# Designing a nanobody against UPF0346 protein AKA01nite_12130

The target is UPF0346 protein AKA01nite_12130, from Lactobacillales: MRRSFYHYVKTLRDPYKKDNITLFANAVDNDGTFPKHSTHYNELSDYLEMNGDYVISMEVFDEVFQMYKDNNK

The starting nanobody, numbered sequentially along its chain, is: QVQLQESGGGLVQPGGSLRLSCAASGSIYSILSEGWYRQTPGNQRELVATIFESGATNYADSLKGRFTISRENAENTVYLQMNSLKPEDTAIYYCKYRIQIGPYRSEQYWGQGTQVTVSS

This is the structural model for those sequences.
């Protein structure tokens, strides 16, 4: 069964790394309203535009989403 | 290549209304969201309102009830109806389109800005 974007992103958490991808992953983990079952780019990008105050840029999200697709074959 | 054309700004008295519009043209694959931001000198650009492909809307908390975002899909045009305008609404207003350019990628396009001045 394919895992969701949320569950993939949780594997990228690290409290000691300061790169933008890790910071994004840590923030998503702390976001209690994040869509935990979604696999869809448009749904997730809309959510983050609406609710993602913690996202430095949508380019970070696009990069992580590409990583998700590459690792969730 | 996407071109945005803003209109509708200007000078208005307190309590008045203005309607901003922003039309997108060019090579548009899919529009993910359309929105309005505003900026005063020395400050960061701040969200006013966004409308998403789904029809869902998002407003800055302080502007709820006075401003309404809407769109015309046939013309790729987004509108901002601004009512009960106050001097603190004076700013340059920018439209923004977020356009999908690939299955997992989007880009943002910004208008040149239109001045709104609320003054007695």
């Amino acid at each position: 069964m394919r895992r969701s974007f949320y569950h993939y992103v949780k594997t990228l958490r690290d409290p000691y790394k300061k790169d933008n991808i890790t910071l994004f992953a840590n923030a998503v983990d702390n976001d209690g309203t994040f869509p935990k079952h979604s696999t869809h780019y448009n749904e997730l990008s809309d959510y983050l535009e609406m609710n993602g105050d913690y996202v430095i840029s949508m380019e970070v999200f696009d990069e992580v989403f590409q990583m998700y697709k590459d690792n969730n074959k | 290549q996407v071109q945005l054309q803003e209109s509708g700004g200007g000078l208005v008295q307190p309590g008045g209304s203005l309607r901003l519009s922003c039309a997108a043209s060019g090579s548009i694959y899919s529009i993910l969201s359309e929105g309005w931001y505003r900026q005063t000198p020395g400050n960061q650009r701040e969200l006013v309102a966004t409308i998403f492909e789904s029809g869902a809307t998002n407003y800055a908390d302080s502007l709820k009830g006075r401003f309404t975002i809407s769109r015309e899909n046939a013309e790729n045009t987004v509108y901002l109806q601004m009512n009960s305008l106050k001097p603190e609404d004076t700013a340059i207003y920018y439209c923004k389109y977020r356009i999908q350019i690939g299955p997992y990628r989007s880009e943002q396009y910004w208008g040149q800005g239109t001045q709104v001045t609320v003054s007695s």

All structures and effects on binding described here are computed estimates, plausible but unmeasured.

## CDR3 and CDR1 against the target helices

Carrying R98N in the binder's CDR3, the modelled complex appears less stable than that of the parent sequence, the best design so far. R98 forms salt bridges with target D46 and E49 and a hydrogen bond to target S45. The mutant has no reliable pose, but asparagine, short and neutral, presumably cannot serve this acidic patch. R98 stays.

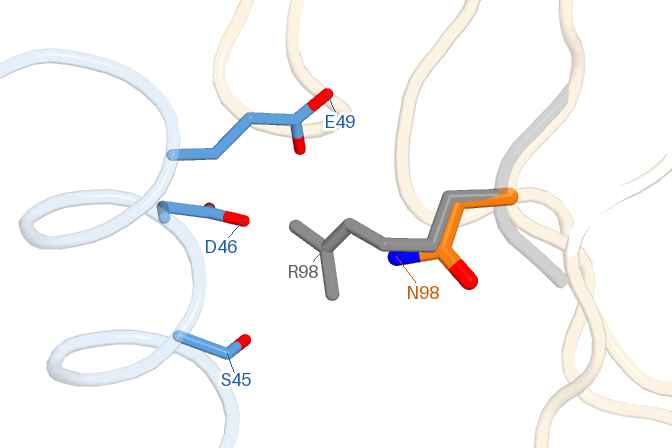
R98N overlaid on the parent pose near target S45, D46 and E49, with the old side chain gray, the new one orange and target residues blue. Here and below, any dashes link polar atoms that lie close in one sampled model; a bond that most other predictions lack is treated as absent in the text.

The CDR1 mutant S33K is predicted to bind more loosely than the parent sequence. S33 hydrogen-bonds to target E49. Lysine might seem a natural partner for glutamate, but it gives no dependable pose and may be too long for a gap that serine already spans. Serine is kept.

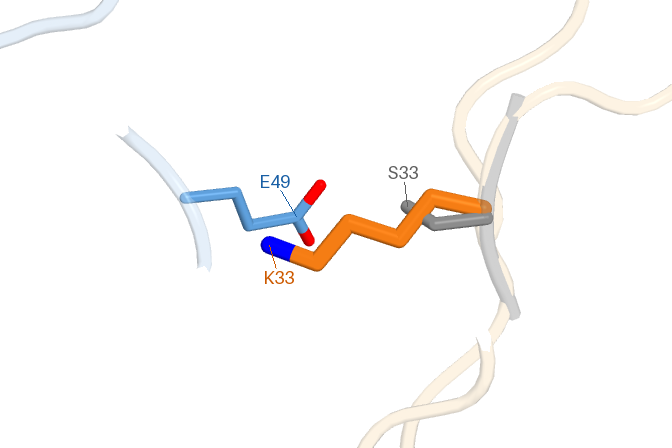
S33K overlaid on the parent pose beside target E49.

Carrying R105G in CDR3, the binder is expected to bind worse, so R105 remains. The arginine only grazes target Y41 and D62, and the mutant's placement is uncertain, so the contacts do not explain the loss. Glycine may make the loop too flexible.

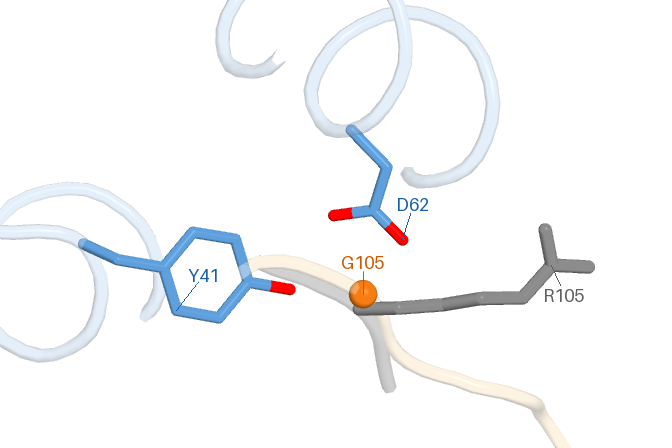
R105G near target Y41 and D62.

Once Y104H is made in CDR3, the predicted interaction is undermined. Y104 lies against target Y41, F65 and K69, whose rings and aliphatic chain suit a large aromatic partner. Histidine, which yields no trustworthy pose, is smaller and more polar and probably covers this surface less well. Tyrosine stays.

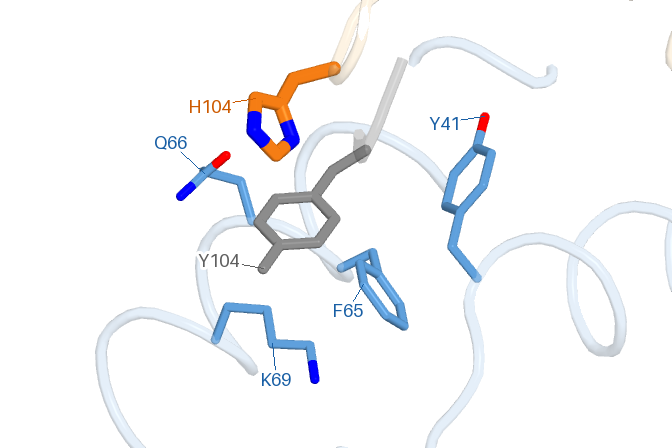
Y104H overlaid on the parent pose near target Y41, F65, Q66 and K69.

## CDR2 around target M50

With F52V in CDR2, predicted binding moves upward. F52 rests on target D46, E49 and M50, and valine keeps the contacts with D46 and M50. Binder S54 gains backbone and side-chain hydrogen bonds to target D46, and binder L32 now meets target Y41. In exchange, binder K96 loses its salt bridge to target E49, and binder R98 loses its bridge to target D46 and its packing against target S45. The smaller side chain may let CDR2 settle closer to the helix. F52V enters the parent sequence.

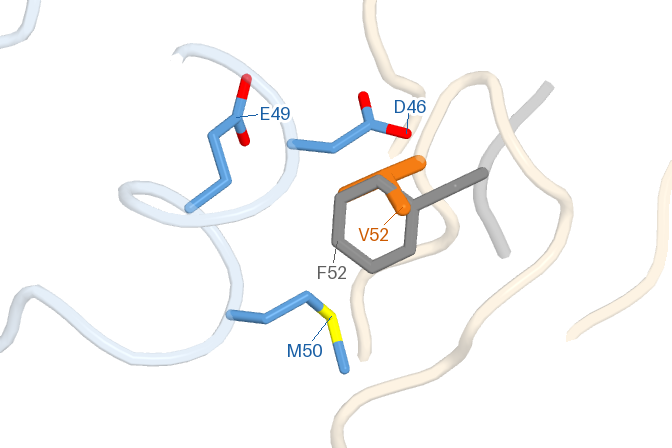
F52V beside target D46, E49 and M50.

Carrying N58Q in CDR2, the modelled complex appears about as stable as that of the parent sequence. Both amides lie against target M50, and the extra methylene finds no new partner. The substitution is not adopted.

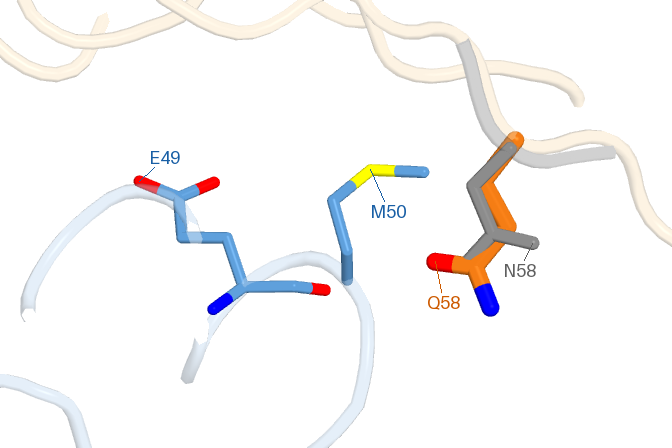
N58Q near target E49 and M50.

## CDR3 and CDR2 along the acidic and aromatic surfaces

The R98P mutant is predicted to bind far more loosely and is dropped. In the current parent, R98 bridges to target E49 and D62, hydrogen-bonds to target Y41 and S45, and touches target M58. No reliable pose emerges with proline, which offers neither charge nor hydrogen-bond donors and may also distort the backbone.

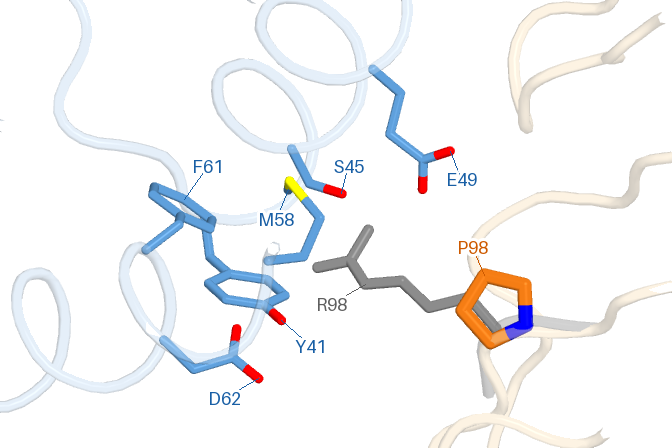
R98P overlaid on the parent pose among target Y41, S45, E49, M58 and D62.

Carrying S54A and Y104M, the binder is expected to bind far worse. Alanine removes the hydroxyl that bonds to target D46, while methionine replaces the ring lying on target Y41, F65 and K69. The mutant cannot be placed with confidence, and either loss could be responsible. Neither substitution is kept.

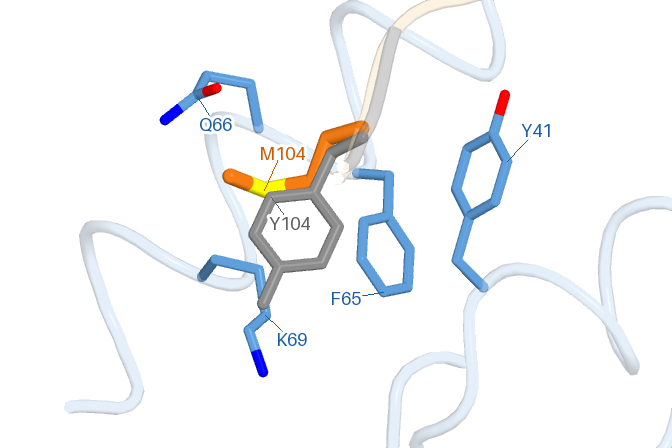
Y104M near target Y41, F65, Q66 and K69.

Once Q100F and Y104L are made, the predicted interaction is severely undermined, and the pair is discarded. Q100, in CDR3, only brushes target Y41 and N42, whereas Y104 is well seated on the aromatic patch. Losing tyrosine is a plausible cause, but the new contacts are uncertain and the bulk of phenylalanine may also matter.

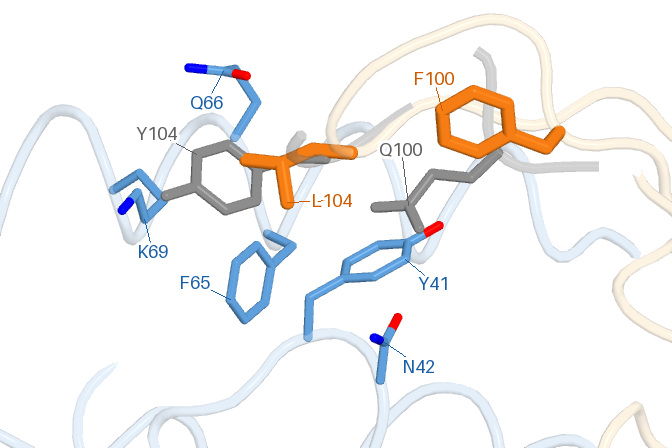
Q100F and Y104L near target Y41, N42, F65 and K69.

With S54D, predicted binding moves sharply downward, so S54 stays. Serine engages target D46 through both backbone and hydroxyl. Aspartate gives no dependable pose, and would probably set one carboxylate against another, replacing a hydrogen bond with repulsion.

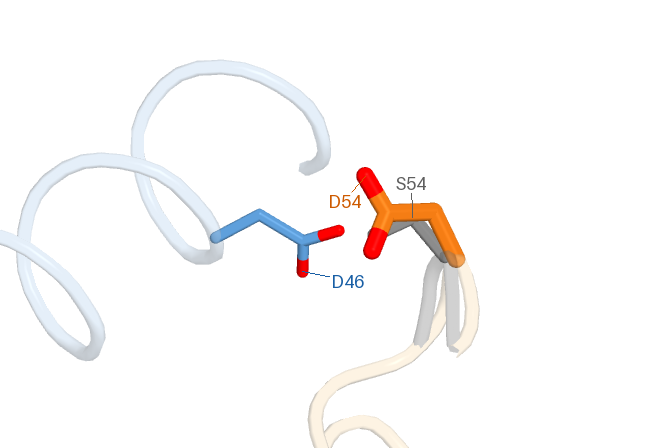
S54D overlaid on the parent pose beside target D46.

Carrying S54T and Y104K, the modelled complex appears far less stable and has no well-defined pose. Threonine keeps a hydroxyl for target D46 but adds a methyl group that may crowd it. Lysine loses the ring and could bring positive charge near target K69. The effects cannot be separated, and both substitutions are left behind.

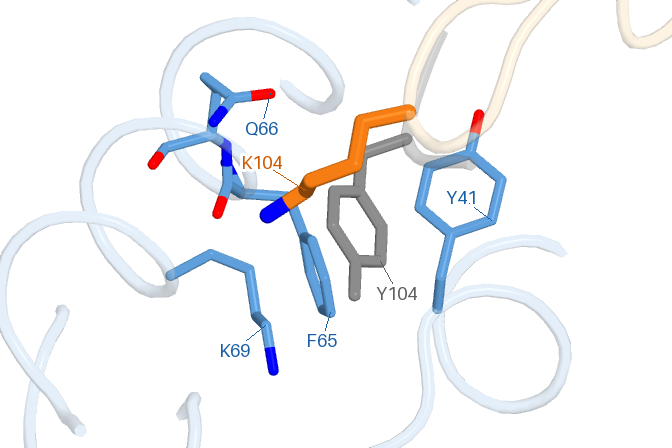
Y104K overlaid on the parent pose near target Y41, F65, Q66 and K69.

## The loops facing target D46, D53 and D62

The N58K mutant is predicted to bind more tightly than the parent sequence. Lysine preserves asparagine's contact with target M50 and adds a salt bridge to D53, in a target loop. Since neutral glutamine brings no gain here, the likely benefit is a positive charge with enough reach. N58K joins F52V in the parent sequence.

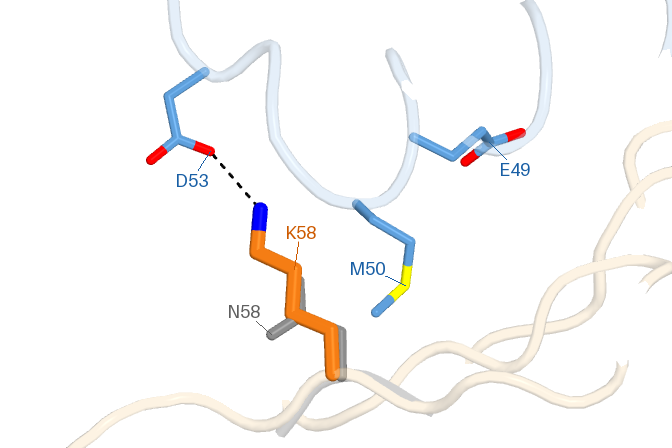
N58K near target E49, M50 and D53.

Carrying V52Y and S106R, the binder is expected to bind far worse. In this parent, V52 fits against target D46, E49 and M50, while S106, in CDR3, hydrogen-bonds to target D62 through backbone and side chain. Both replacements are much larger and either could crowd its site, though no reliable pose confirms this. Neither is retained.

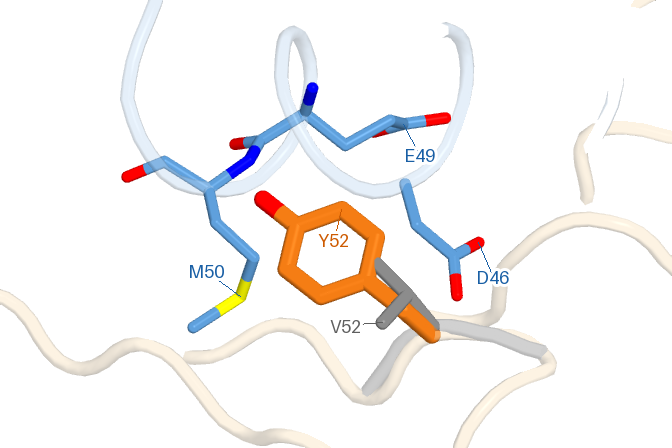
V52Y overlaid on the parent pose beside target D46, E49 and M50.

Once S106N is made alone, the predicted interaction is greatly weakened. Asparagine can donate hydrogen bonds, yet the mutant's placement is uncertain. The contact with target D62 may depend on the short reach and geometry of serine's hydroxyl. S106 stays.

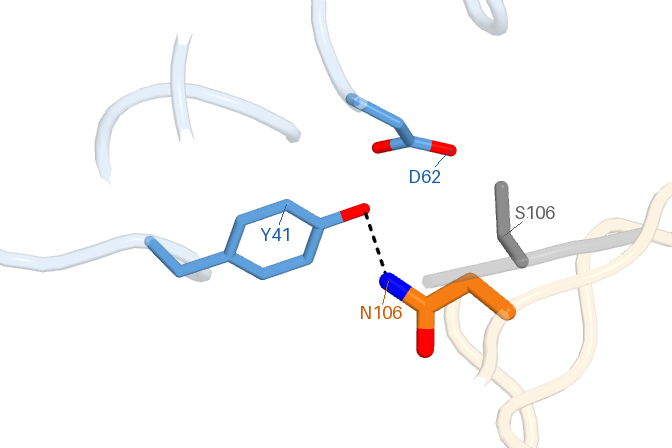
S106N near target Y41 and D62.

With E53R in CDR2 and Q108Y in CDR3, predicted binding moves upward. Binder E53 hydrogen-bonds to target N42 but holds a negative charge near target D46. Arginine removes that like-charge pairing, rests against N42 and keeps the backbone hydrogen bond to D46. Binder Q108 has no steady partner, whereas tyrosine lies on target M58 and hydrogen-bonds to its backbone. Either substitution or both may supply the gain, and both enter the parent sequence.

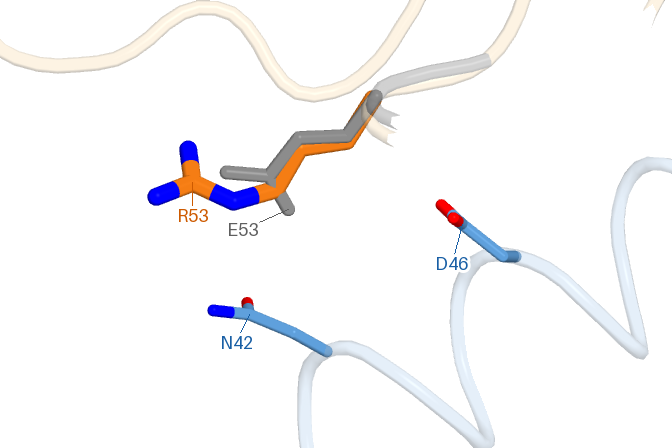
E53R beside target N42 and D46.

## Around the target methionines

Carrying A56S in CDR2, the modelled complex appears about as stable as that of the parent sequence. Alanine and serine both touch target M50, and the hydroxyl adds no hydrogen bond to the target. A56 is kept.

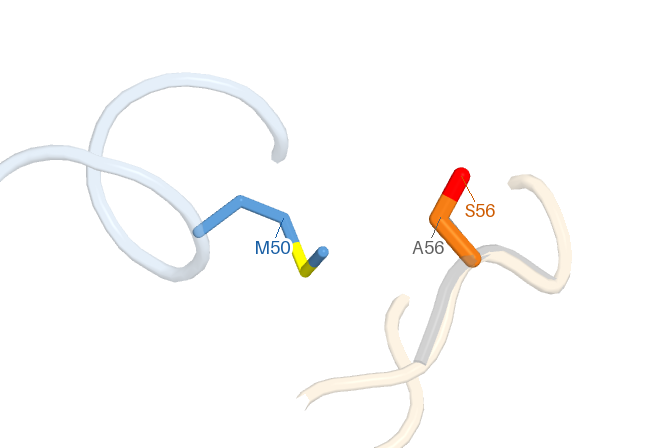
A56S beside target M50.

The mutant with R98L and S106G is predicted to bind far more loosely. Leucine touches target E49 and M58 but loses arginine's salt bridges and hydrogen bonds. Glycine bonds through its backbone to target Y41 and D62 but has no hydroxyl for D62. Elsewhere, binder K58 gains a hydrogen bond to the backbone of target M50, and binder Y108 trades its bond to the target M58 backbone for hydrogen bonding and packing with target E49. These new contacts apparently do not repay the combined losses, and the pair is dropped.

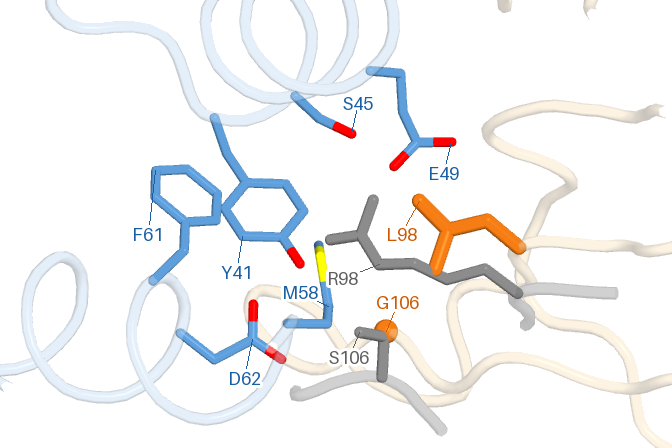
R98L and S106G among target Y41, S45, E49, M58 and D62.

Carrying R98P and Y108W, the binder is expected to bind far worse, and no dependable pose emerges. Proline again removes arginine's polar network, and tryptophan lacks the hydroxyl with which tyrosine can bond to the backbone of target M58. R98P alone causes a large predicted loss in an earlier parent, so little can be inferred about tryptophan. Neither is adopted.

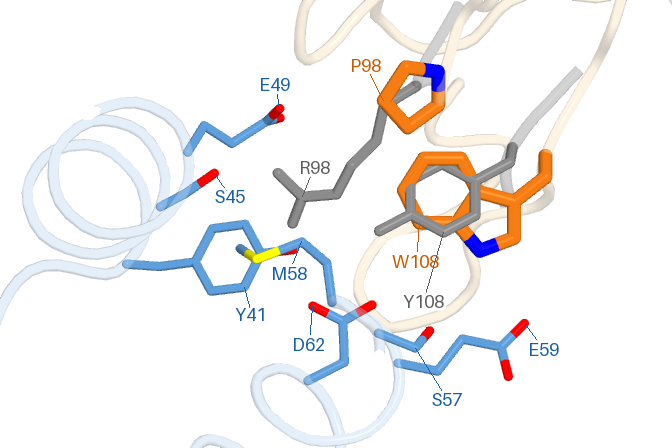
R98P and Y108W overlaid on the parent pose near target Y41, S45, E49, M58 and D62.

## What the target wants from a binder

The best design carries F52V, E53R, N58K and Q108Y, has a confidently modelled interface, and is predicted to bind far better than the starting nanobody: QVQLQESGGGLVQPGGSLRLSCAASGSIYSILSEGWYRQTPGNQRELVATIVRSGATKYADSLKGRFTISRENAENTVYLQMNSLKPEDTAIYYCKYRIQIGPYRSEYYWGQGTQVTVSS

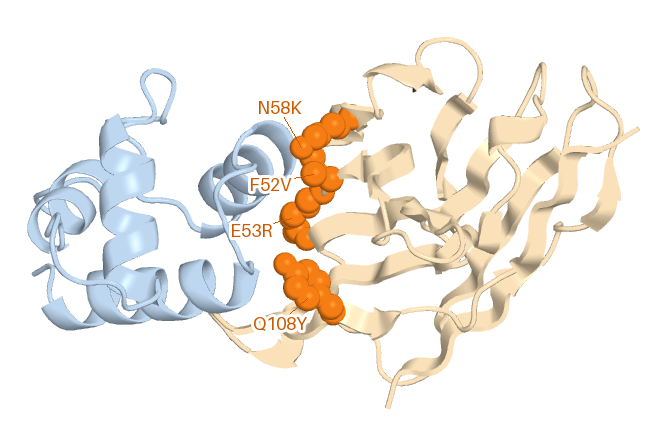
The final complex, with the target pale blue, the binder pale orange and side chains that differ from the start as orange spheres.

The predictions favor a binder that meets this acidic surface with well-placed positive charge. Binder R98 is central, bridging target E49 and D62, while K58 reaches target D53. Closer to the carboxylates, small hydroxyl groups are preferred: binder S33, S54 and S106 pair with target E49, D46 and D62, respectively.

For packing, the predictions favor tyrosine at binder position 104 against target Y41, F65 and K69, and a compact valine at 52 beside target M50. Binder L32 and A56 add contacts with target Y41 and M50. Binder R53 and Y108, facing target N42 and M58, are favored as a pair.

The predictions argue against replacing binder R98 or Y104, putting an acid at 54, an aromatic ring at 52 or glycine at 105, and enlarging the interface serines. Even a complementary charge appears to help only where its side chain fits.